The target is a winged helix-turn-helix transcriptional regulator from Sulfitobacter.

Target sequence: MNKPIEKPAVSEHLTSFLTFRIARTQNKLNAQITHYLKTQSDISLVDWRVLRLLDAMGDTTMSQLARLLQMDKGQLSRKIRGLVERGLITSRVDKIDSRQQILRIDAAGKAMVAATLPVVQHRQRRLVEGISEADLELFLDVLGRIDTASEDREPL

Starting minibinder: SEELIRLLEEFNEAESEAYKDIIQEYEDSDDGDDDEAFEEYDRRVRELNAAGDEFEPIFMELLRAEQ

In silico complex, binder last:
């Protein structure tokens, strides 16, 4: 049935293993950091991501934050309410568009980011322990190319 | 074969949903330092990891058998 191919393509088995391994690694990474944050900090992983983004970007709308975190706005709104109740961020209605909420990290939130950052940084250092800088750079480059390719919407 | 690839995708989806549920339940527990809550979390995570460790070589053998 099939004729020999003049140039070999990437093995279908290798490609299938790639997606399997990526999915498993992501699950393991999330489980690990969740435990470290629960036991060594006062915030969850979602809380950390919200506070870190607000700290880096400044005032941000609920819609933009939901998009960046790839979270449902309803789920995000519940998490935001918890952070407001804890005094870590403030939420206000946009004076120009009353359908938008604007989020700002407060001083207590910035202090929380600073207190939590060492836990996250130490964990990141442990993850790459024993991996050379050259190998990590190559891995990140290859992963970035796969990431970009996954955004292609043209028909196969 | 397409059936084997579908089996892999179904496993990945089921595993990811299980991880999300386990993580959410752990984060929602009232005391993150409770030894019982952590022991249950750790046990469930280890069970998922073990299932994946068992699945991977079986799947790879099935893929090779199709050669």
């Amino acid at each position: 049935m099939n004729k020999p191919i003049e140039k070999p393509a990437v093995s279908e088995h290798l490609t299938s293993f790639l997606t399997f391994r990526i999915a498993r690694t992501q699950n393991k990474l999330n489980a690990q950091i969740t435990h470290y944050l629960k036991t060594q900090s006062d915030i969850s992983l979602v809380d950390w991501r919200v506070l870190r983004l607000l700290d880096a970007m400044g005032d941000t709308t609920m819609s933009q934050l939901a998009r960046l975190l790839q979270m449902d706005k309803g789920q995000l709104s519940r998490k935001i309410r918890g952070l407001v109740e804890r005094g870590l961020i403030t939420s206000r209605v946009d004076k120009i568009d009353s359908r938008q909420q604007i989020l700002r990290i407060d001083a207590a939130g910035k202090a929380m980011v600073a207190a939590t950052l060492p836990v996250v940084q130490h964990r990141q250092r442990r993850l790459v322990e024993g991996i050379s800088e050259a190998d990590l750079e190559l891995f990140l480059d290859v992963l970035g190319r796969i990431d970009t390719a996954s955004e292609d919407r043209e028909p196969l | 074969s397409e059936e084997l690839i579908r089996l892999l995708e179904e496993f990945n989806e089921a595993e990811s949903e299980a991880y999300k549920d386990i993580i959410q339940e752990y984060e929602d527990s009232d005391d993150g330092d409770d030894d019982e809550a952590f022991e249950e979390y750790d046990r469930r995570v280890r069970e998922l990891n073990a299932a994946g460790d068992e699945f991977e070589p079986i799947f790879m053998e099935l893929l090779r058998a199709e050669q």

All structures and binding effects here are computed rather than measured, and may be mistaken.

## Mutant 1: position 60

Changing binder methionine 60 to phenylalanine gives a better predicted binder, which becomes the reference for further substitutions. The starting design has no reliable placement on the target, whereas Phe60, in the binder's second helix, rests against target Phe17. Pairing two aromatic rings plausibly provides a firmer anchor than flexible methionine can.

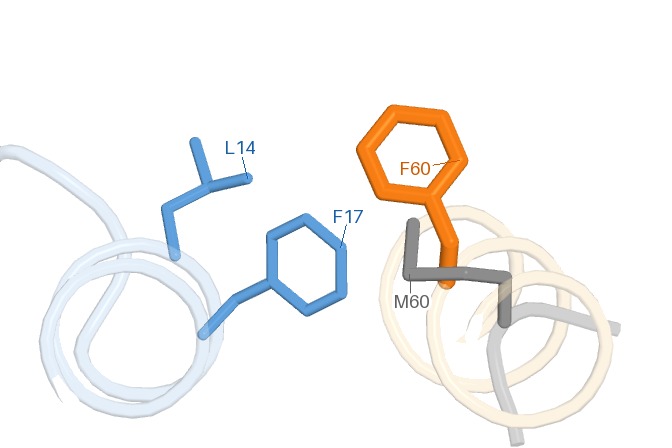
Methionine 60 (old side chain, gray) to phenylalanine (new, orange), with target Leu14 and Phe17 (blue). Only one of the repeated predictions is pictured each time, with dashes for its possible hydrogen bonds; only those that persist from model to model count as bonds in the text.

## Mutant 2: positions 15 and 63

Glutamate 15 to methionine with leucine 63 to phenylalanine leaves the prediction about level, and neither is kept. In the first helix, Glu15 forms a salt bridge with target Arg24, while Met15 only grazes target Asn27. Residue 63 shifts from target His13 to Ser16, and binder Tyr19 leaves target Ala31. Opposing effects could be hidden in the pair.

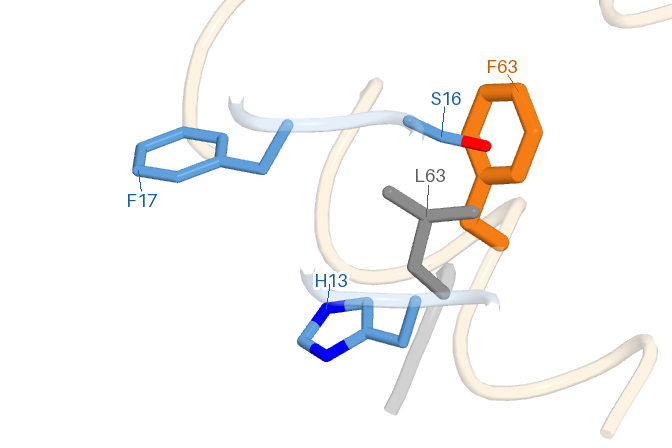
Leucine 63 to phenylalanine, with target His13, Ser16 and Phe17.

## Mutant 3: position 41

The calculation is indifferent to tyrosine 41 to phenylalanine, so the reference stands. This second-helix residue trades a hydrogen bond to the backbone of target Ala31 for packing on that alanine, suggesting that the hydroxyl is dispensable.

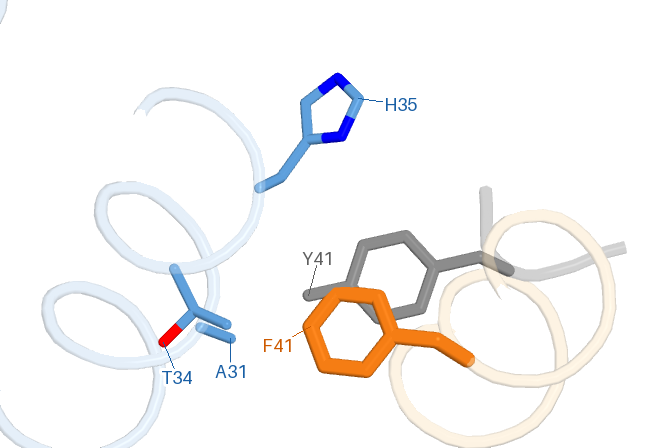
Tyrosine 41 to phenylalanine, with target Ala31, Thr34 and His35.

## Mutant 4: position 63

Leucine 63 to alanine makes little predicted difference and is set aside. Both side chains touch target His13, so bulk seems unimportant at this position near the binder's end.

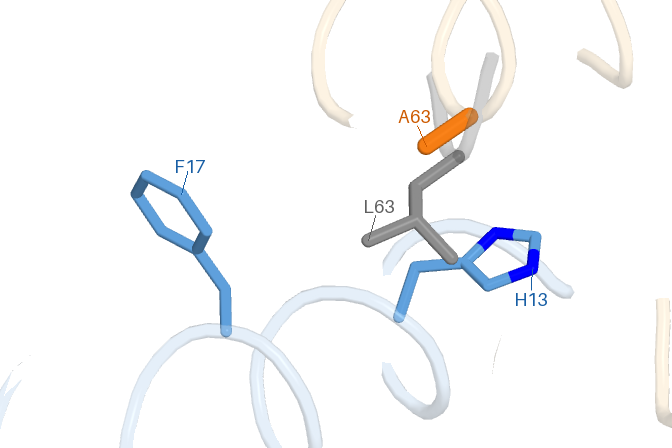
Leucine 63 to alanine, beside target His13 and Phe17.

## Mutant 5: positions 19 and 27

Tyrosine 19 to phenylalanine with glutamate 27 to isoleucine is disfavored by the calculation. In the reference, Tyr19 lies against target Asn27 and Ala31, while Glu27 touches target Thr34 and hydrogen-bonds through its backbone to Lys38. The mutant cannot be docked with confidence. Both substitutions remove polar groups from the first helix, and either could be responsible.

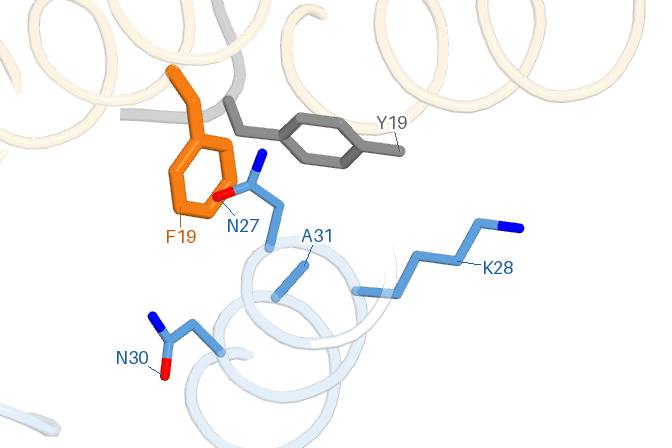
Tyrosine 19 to phenylalanine, with target Asn27, Lys28, Asn30 and Ala31.

## Mutant 6: positions 23 and 31

Isoleucine 23 to glutamine with aspartate 31 to tyrosine yields a far better predicted binder and a new reference. Where Ile23 packs against target Asn30, Ala31 and Thr34, Gln23 hydrogen-bonds to Thr34. Asp31 has no lasting partner, but Tyr31 lies against target Arg86, whose flat cationic group suits an aromatic ring.

Other binder residues adjust: Tyr26 moves from target His35 to Thr34, Tyr19 leaves target Ala31, and Glu27 gains hydrogen bonds to target Ser44 and the Val46 backbone. This wider rearrangement may underlie the gain, which cannot be assigned to either substitution alone.

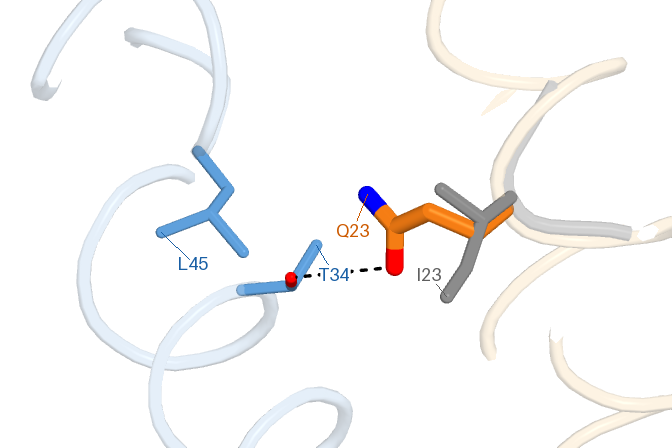
Isoleucine 23 to glutamine near target Thr34 and Leu45, with the old binder superimposed on the new pose.

## Mutant 7: positions 8, 27, 60 and 66

Together, leucine 8 to tyrosine, glutamate 27 to lysine, phenylalanine 60 to tryptophan and glutamate 66 to glycine are strongly disfavored. No dependable pose remains. The reference's Glu27 hydrogen-bonds to target Ser44 and the backbone of Leu45 and Val46, and pairs with Lys79, so charge reversal is a likely cause. Larger rings may also fit poorly where Leu8 meets target Ser16 and Phe20, and where Phe60 meets target Phe17. Glu66 has no persistent contact to lose.

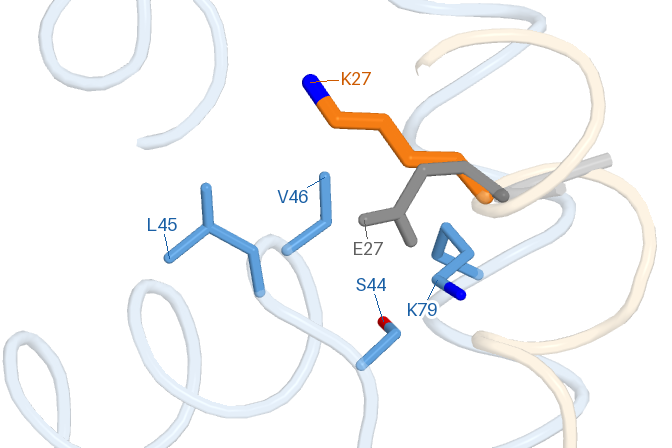
Glutamate 27 to lysine, overlaid on the reference pose, with target Ser44, Leu45, Val46 and Lys79.

## Mutant 8: positions 38 and 56

A far poorer predicted binder results from phenylalanine 38 to aspartate with glutamate 56 to tryptophan, both in the second helix. Phe38 spans target His35, Lys38 and Thr39, whereas Asp38 reaches only Lys38. Trp56 packs against target Phe20 and Arg24 but forfeits the glutamate's salt bridges to Arg21 and Arg24. Lost packing and lost charge pairing could both contribute.

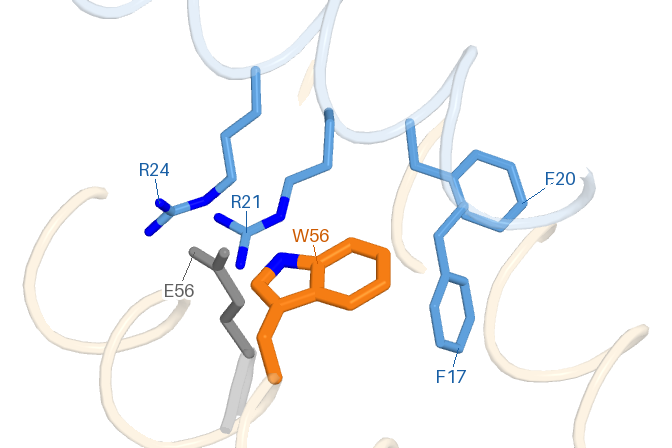
Glutamate 56 to tryptophan, with target Phe17, Phe20, Arg21 and Arg24.

## Mutant 9: positions 27, 31, 38 and 41

Glutamate 27 to aspartate, tyrosine 31 to aspartate, phenylalanine 38 to glutamate and tyrosine 41 to methionine are heavily disfavored as a set. The binder's placement becomes uncertain. Gone are the rings that meet target Arg86, the His35 to Thr39 stretch and Thr34, respectively, and the acid facing target Ser44 is shortened. The individual costs cannot be separated.

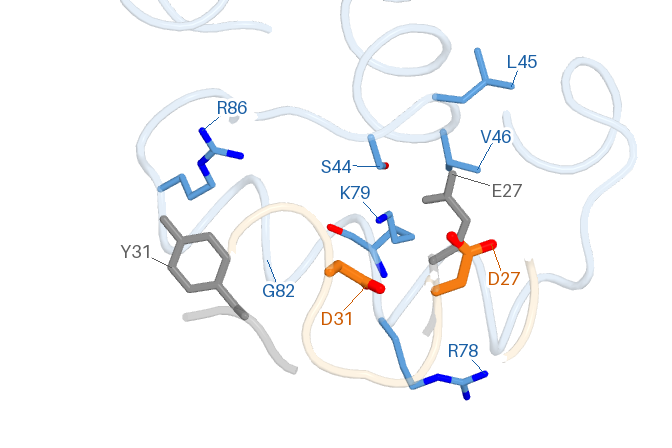
Glutamate 27 and tyrosine 31 to aspartate, overlaid on the reference pose, near target Ser44, Val46, Lys79 and Arg86.

## Mutant 10: position 41

Tyrosine 41 to leucine makes a much poorer predicted binder. Tyr41 rests on target Thr34, but Leu41 finds no consistent partner, and new contacts elsewhere, including binder Tyr31 with target Ile43, do not compensate. Since phenylalanine is tolerated in mutant 3, the position seems to need the reach or flat face of a ring, beyond simple hydrophobicity.

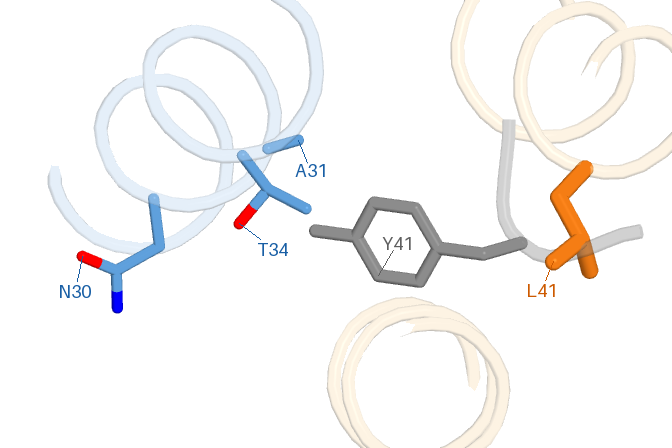
Tyrosine 41 to leucine, with target Asn30, Ala31 and Thr34.

## Mutant 11: position 12

Asparagine 12 to glutamate is essentially neutral in the calculation and is not adopted. This first-helix residue keeps its contact with target Phe20 and extends to Ala23, while binder Gln67 gains a hydrogen bond to target His13. The added contacts bring no evident benefit.

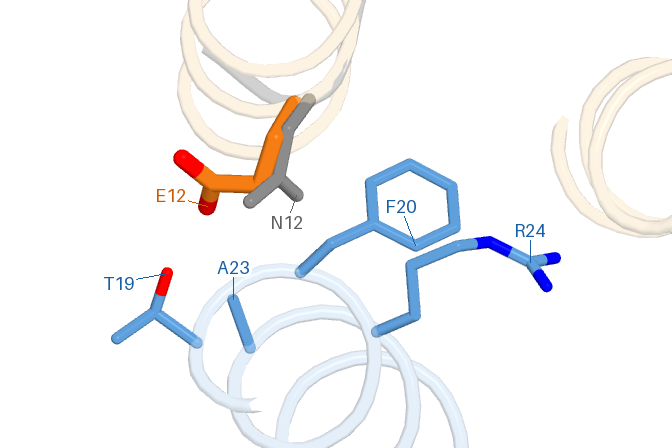
Asparagine 12 to glutamate, with target Thr19, Phe20, Ala23 and Arg24.

## Mutant 12: position 41

Tyrosine 41 to phenylalanine, now made in mutant 6, leaves predicted binding much the same, and tyrosine stays. Phe41 preserves the packing against target Thr34 and adds Ala31, supporting the inference that the ring matters more than its hydroxyl.

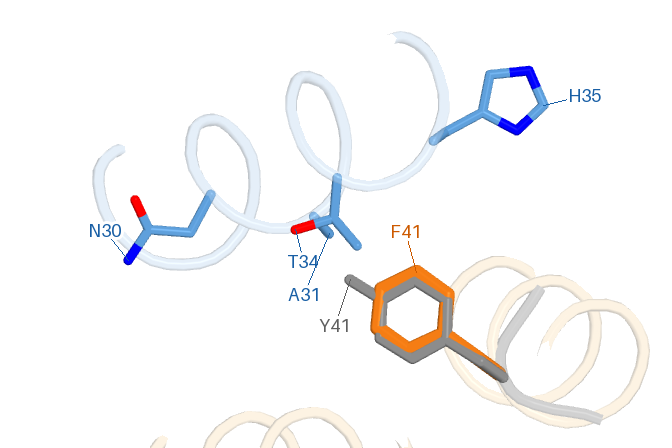
Tyrosine 41 to phenylalanine, beside target Asn30, Ala31, Thr34 and His35.

## Mutant 13: positions 19 and 42

Tyrosine 19 to proline with aspartate 42 to glutamate is sharply disfavored. In the reference, Tyr19 touches target Asn27 and Asp42 hydrogen-bonds to target His35, but the mutant has no trustworthy binding mode. Proline is the likelier cause on chemical grounds, since it lacks the amide hydrogen needed within a helix.

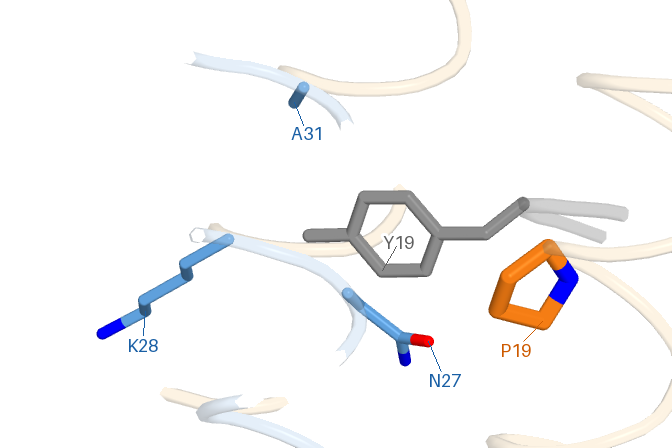
Tyrosine 19 to proline, with target Asn27, Lys28 and Ala31.

## Mutant 14: positions 12, 16, 34 and 42

The combination of asparagine 12 to glutamate, serine 16 to asparagine, aspartate 34 to arginine and aspartate 42 to glutamate is favored by the calculation and becomes the reference. Glu12 again reaches target Ala23, and Asn16 retains serine's hydrogen bond to target Asn27. Unlike the unengaged Asp34, Arg34 forms a salt bridge with target Asp47, although it approaches the like-charged Lys79. Glu42 adds packing to the hydrogen bond with target His35, and binder Phe55 now meets target Phe20.

Glu12 alone is neutral, so the gain probably involves one or more of the other substitutions.

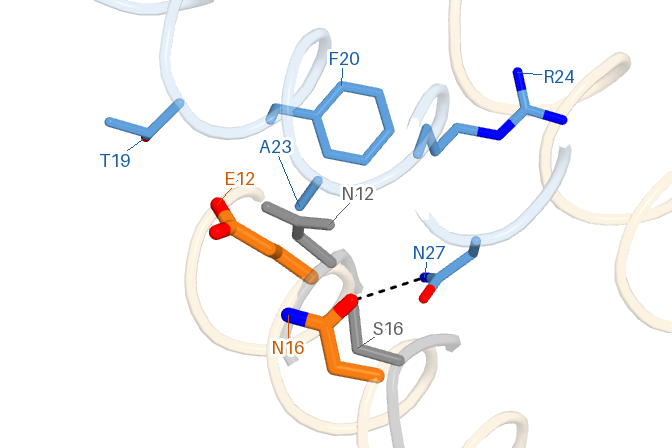
Asparagine 12 to glutamate and serine 16 to asparagine, near target Phe20, Ala23 and Asn27.

## Mutant 15: positions 27 and 42

Glutamate 27 to aspartate with glutamate 42 to aspartate produces a far poorer predicted binder. Asp27 still touches target Val46, but loses the hydrogen bonds to Ser44, Leu45 and Val46 and the salt bridge to Lys79. Binder Asp42 disengages from target His35. Charge is conserved, which points to side-chain length. Earlier references accommodate Asp42, so position 27 probably accounts for more of the loss.

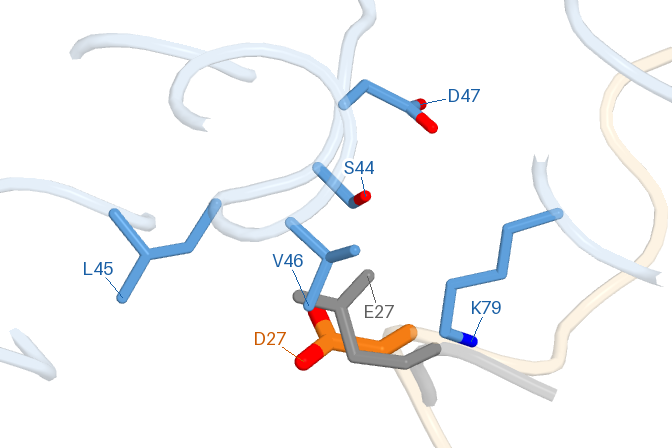
Glutamate 27 to aspartate, with target Ser44, Leu45, Val46, Asp47 and Lys79.

## Mutant 16: position 52

Glycine 52 to glutamate is disfavored by the calculation. Gly52, in the second helix, only brushes target Arg24, whereas Glu52 forms salt bridges with Arg24 and Lys28. However, Arg24 loses its salt bridge to binder Glu15 and its hydrogen bond to the backbone of binder Asn49. The new acid appears to compete for an arginine that is already well paired.

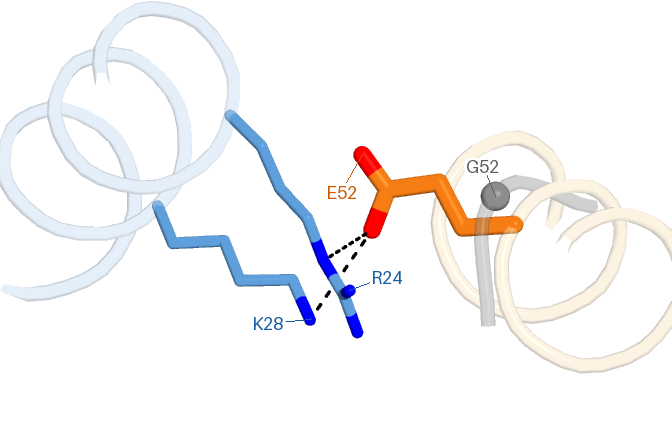
Glycine 52 to glutamate, with target Arg24 and Lys28.

## The resulting design

Mutant 14 is the best overall, a far better predicted binder than the start, with a confidently modelled interface. It carries Glu12, Asn16, Gln23, Tyr31, Arg34, Glu42 and Phe60.

Final sequence: SEELIRLLEEFEEAENEAYKDIQQEYEDSDYGDRDEAFEEYERRVRELNAAGDEFEPIFFELLRAEQ

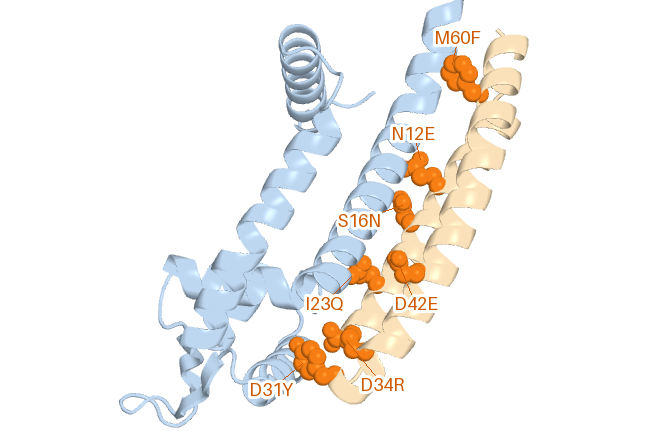
The final complex, with the target pale blue, the binder pale orange and substituted side chains as orange spheres.

The predictions favor aromatic side chains along the binder's second helix: phenylalanine at 60 against target Phe17, and tyrosine or phenylalanine at 41 against target Thr34. Combined substitutions also support Tyr31 against target Arg86, Phe38 against target His35 and Lys38, and Gln23, although its hydrogen bond does not persist in the final model.

Among charged residues, they favor a full-length glutamate at 27 for the target's Ser44 to Val46 segment and Lys79. More tentatively, they favor Glu56 for target Arg21 and Arg24, Glu42 for target His35 and Arg34 for target Asp47. None of these is tested alone.

They disfavor leucine at 41 and an extra acid at 52 and, judging from combined substitutions, proline within the first helix and a shorter, nonpolar or positive residue at 27.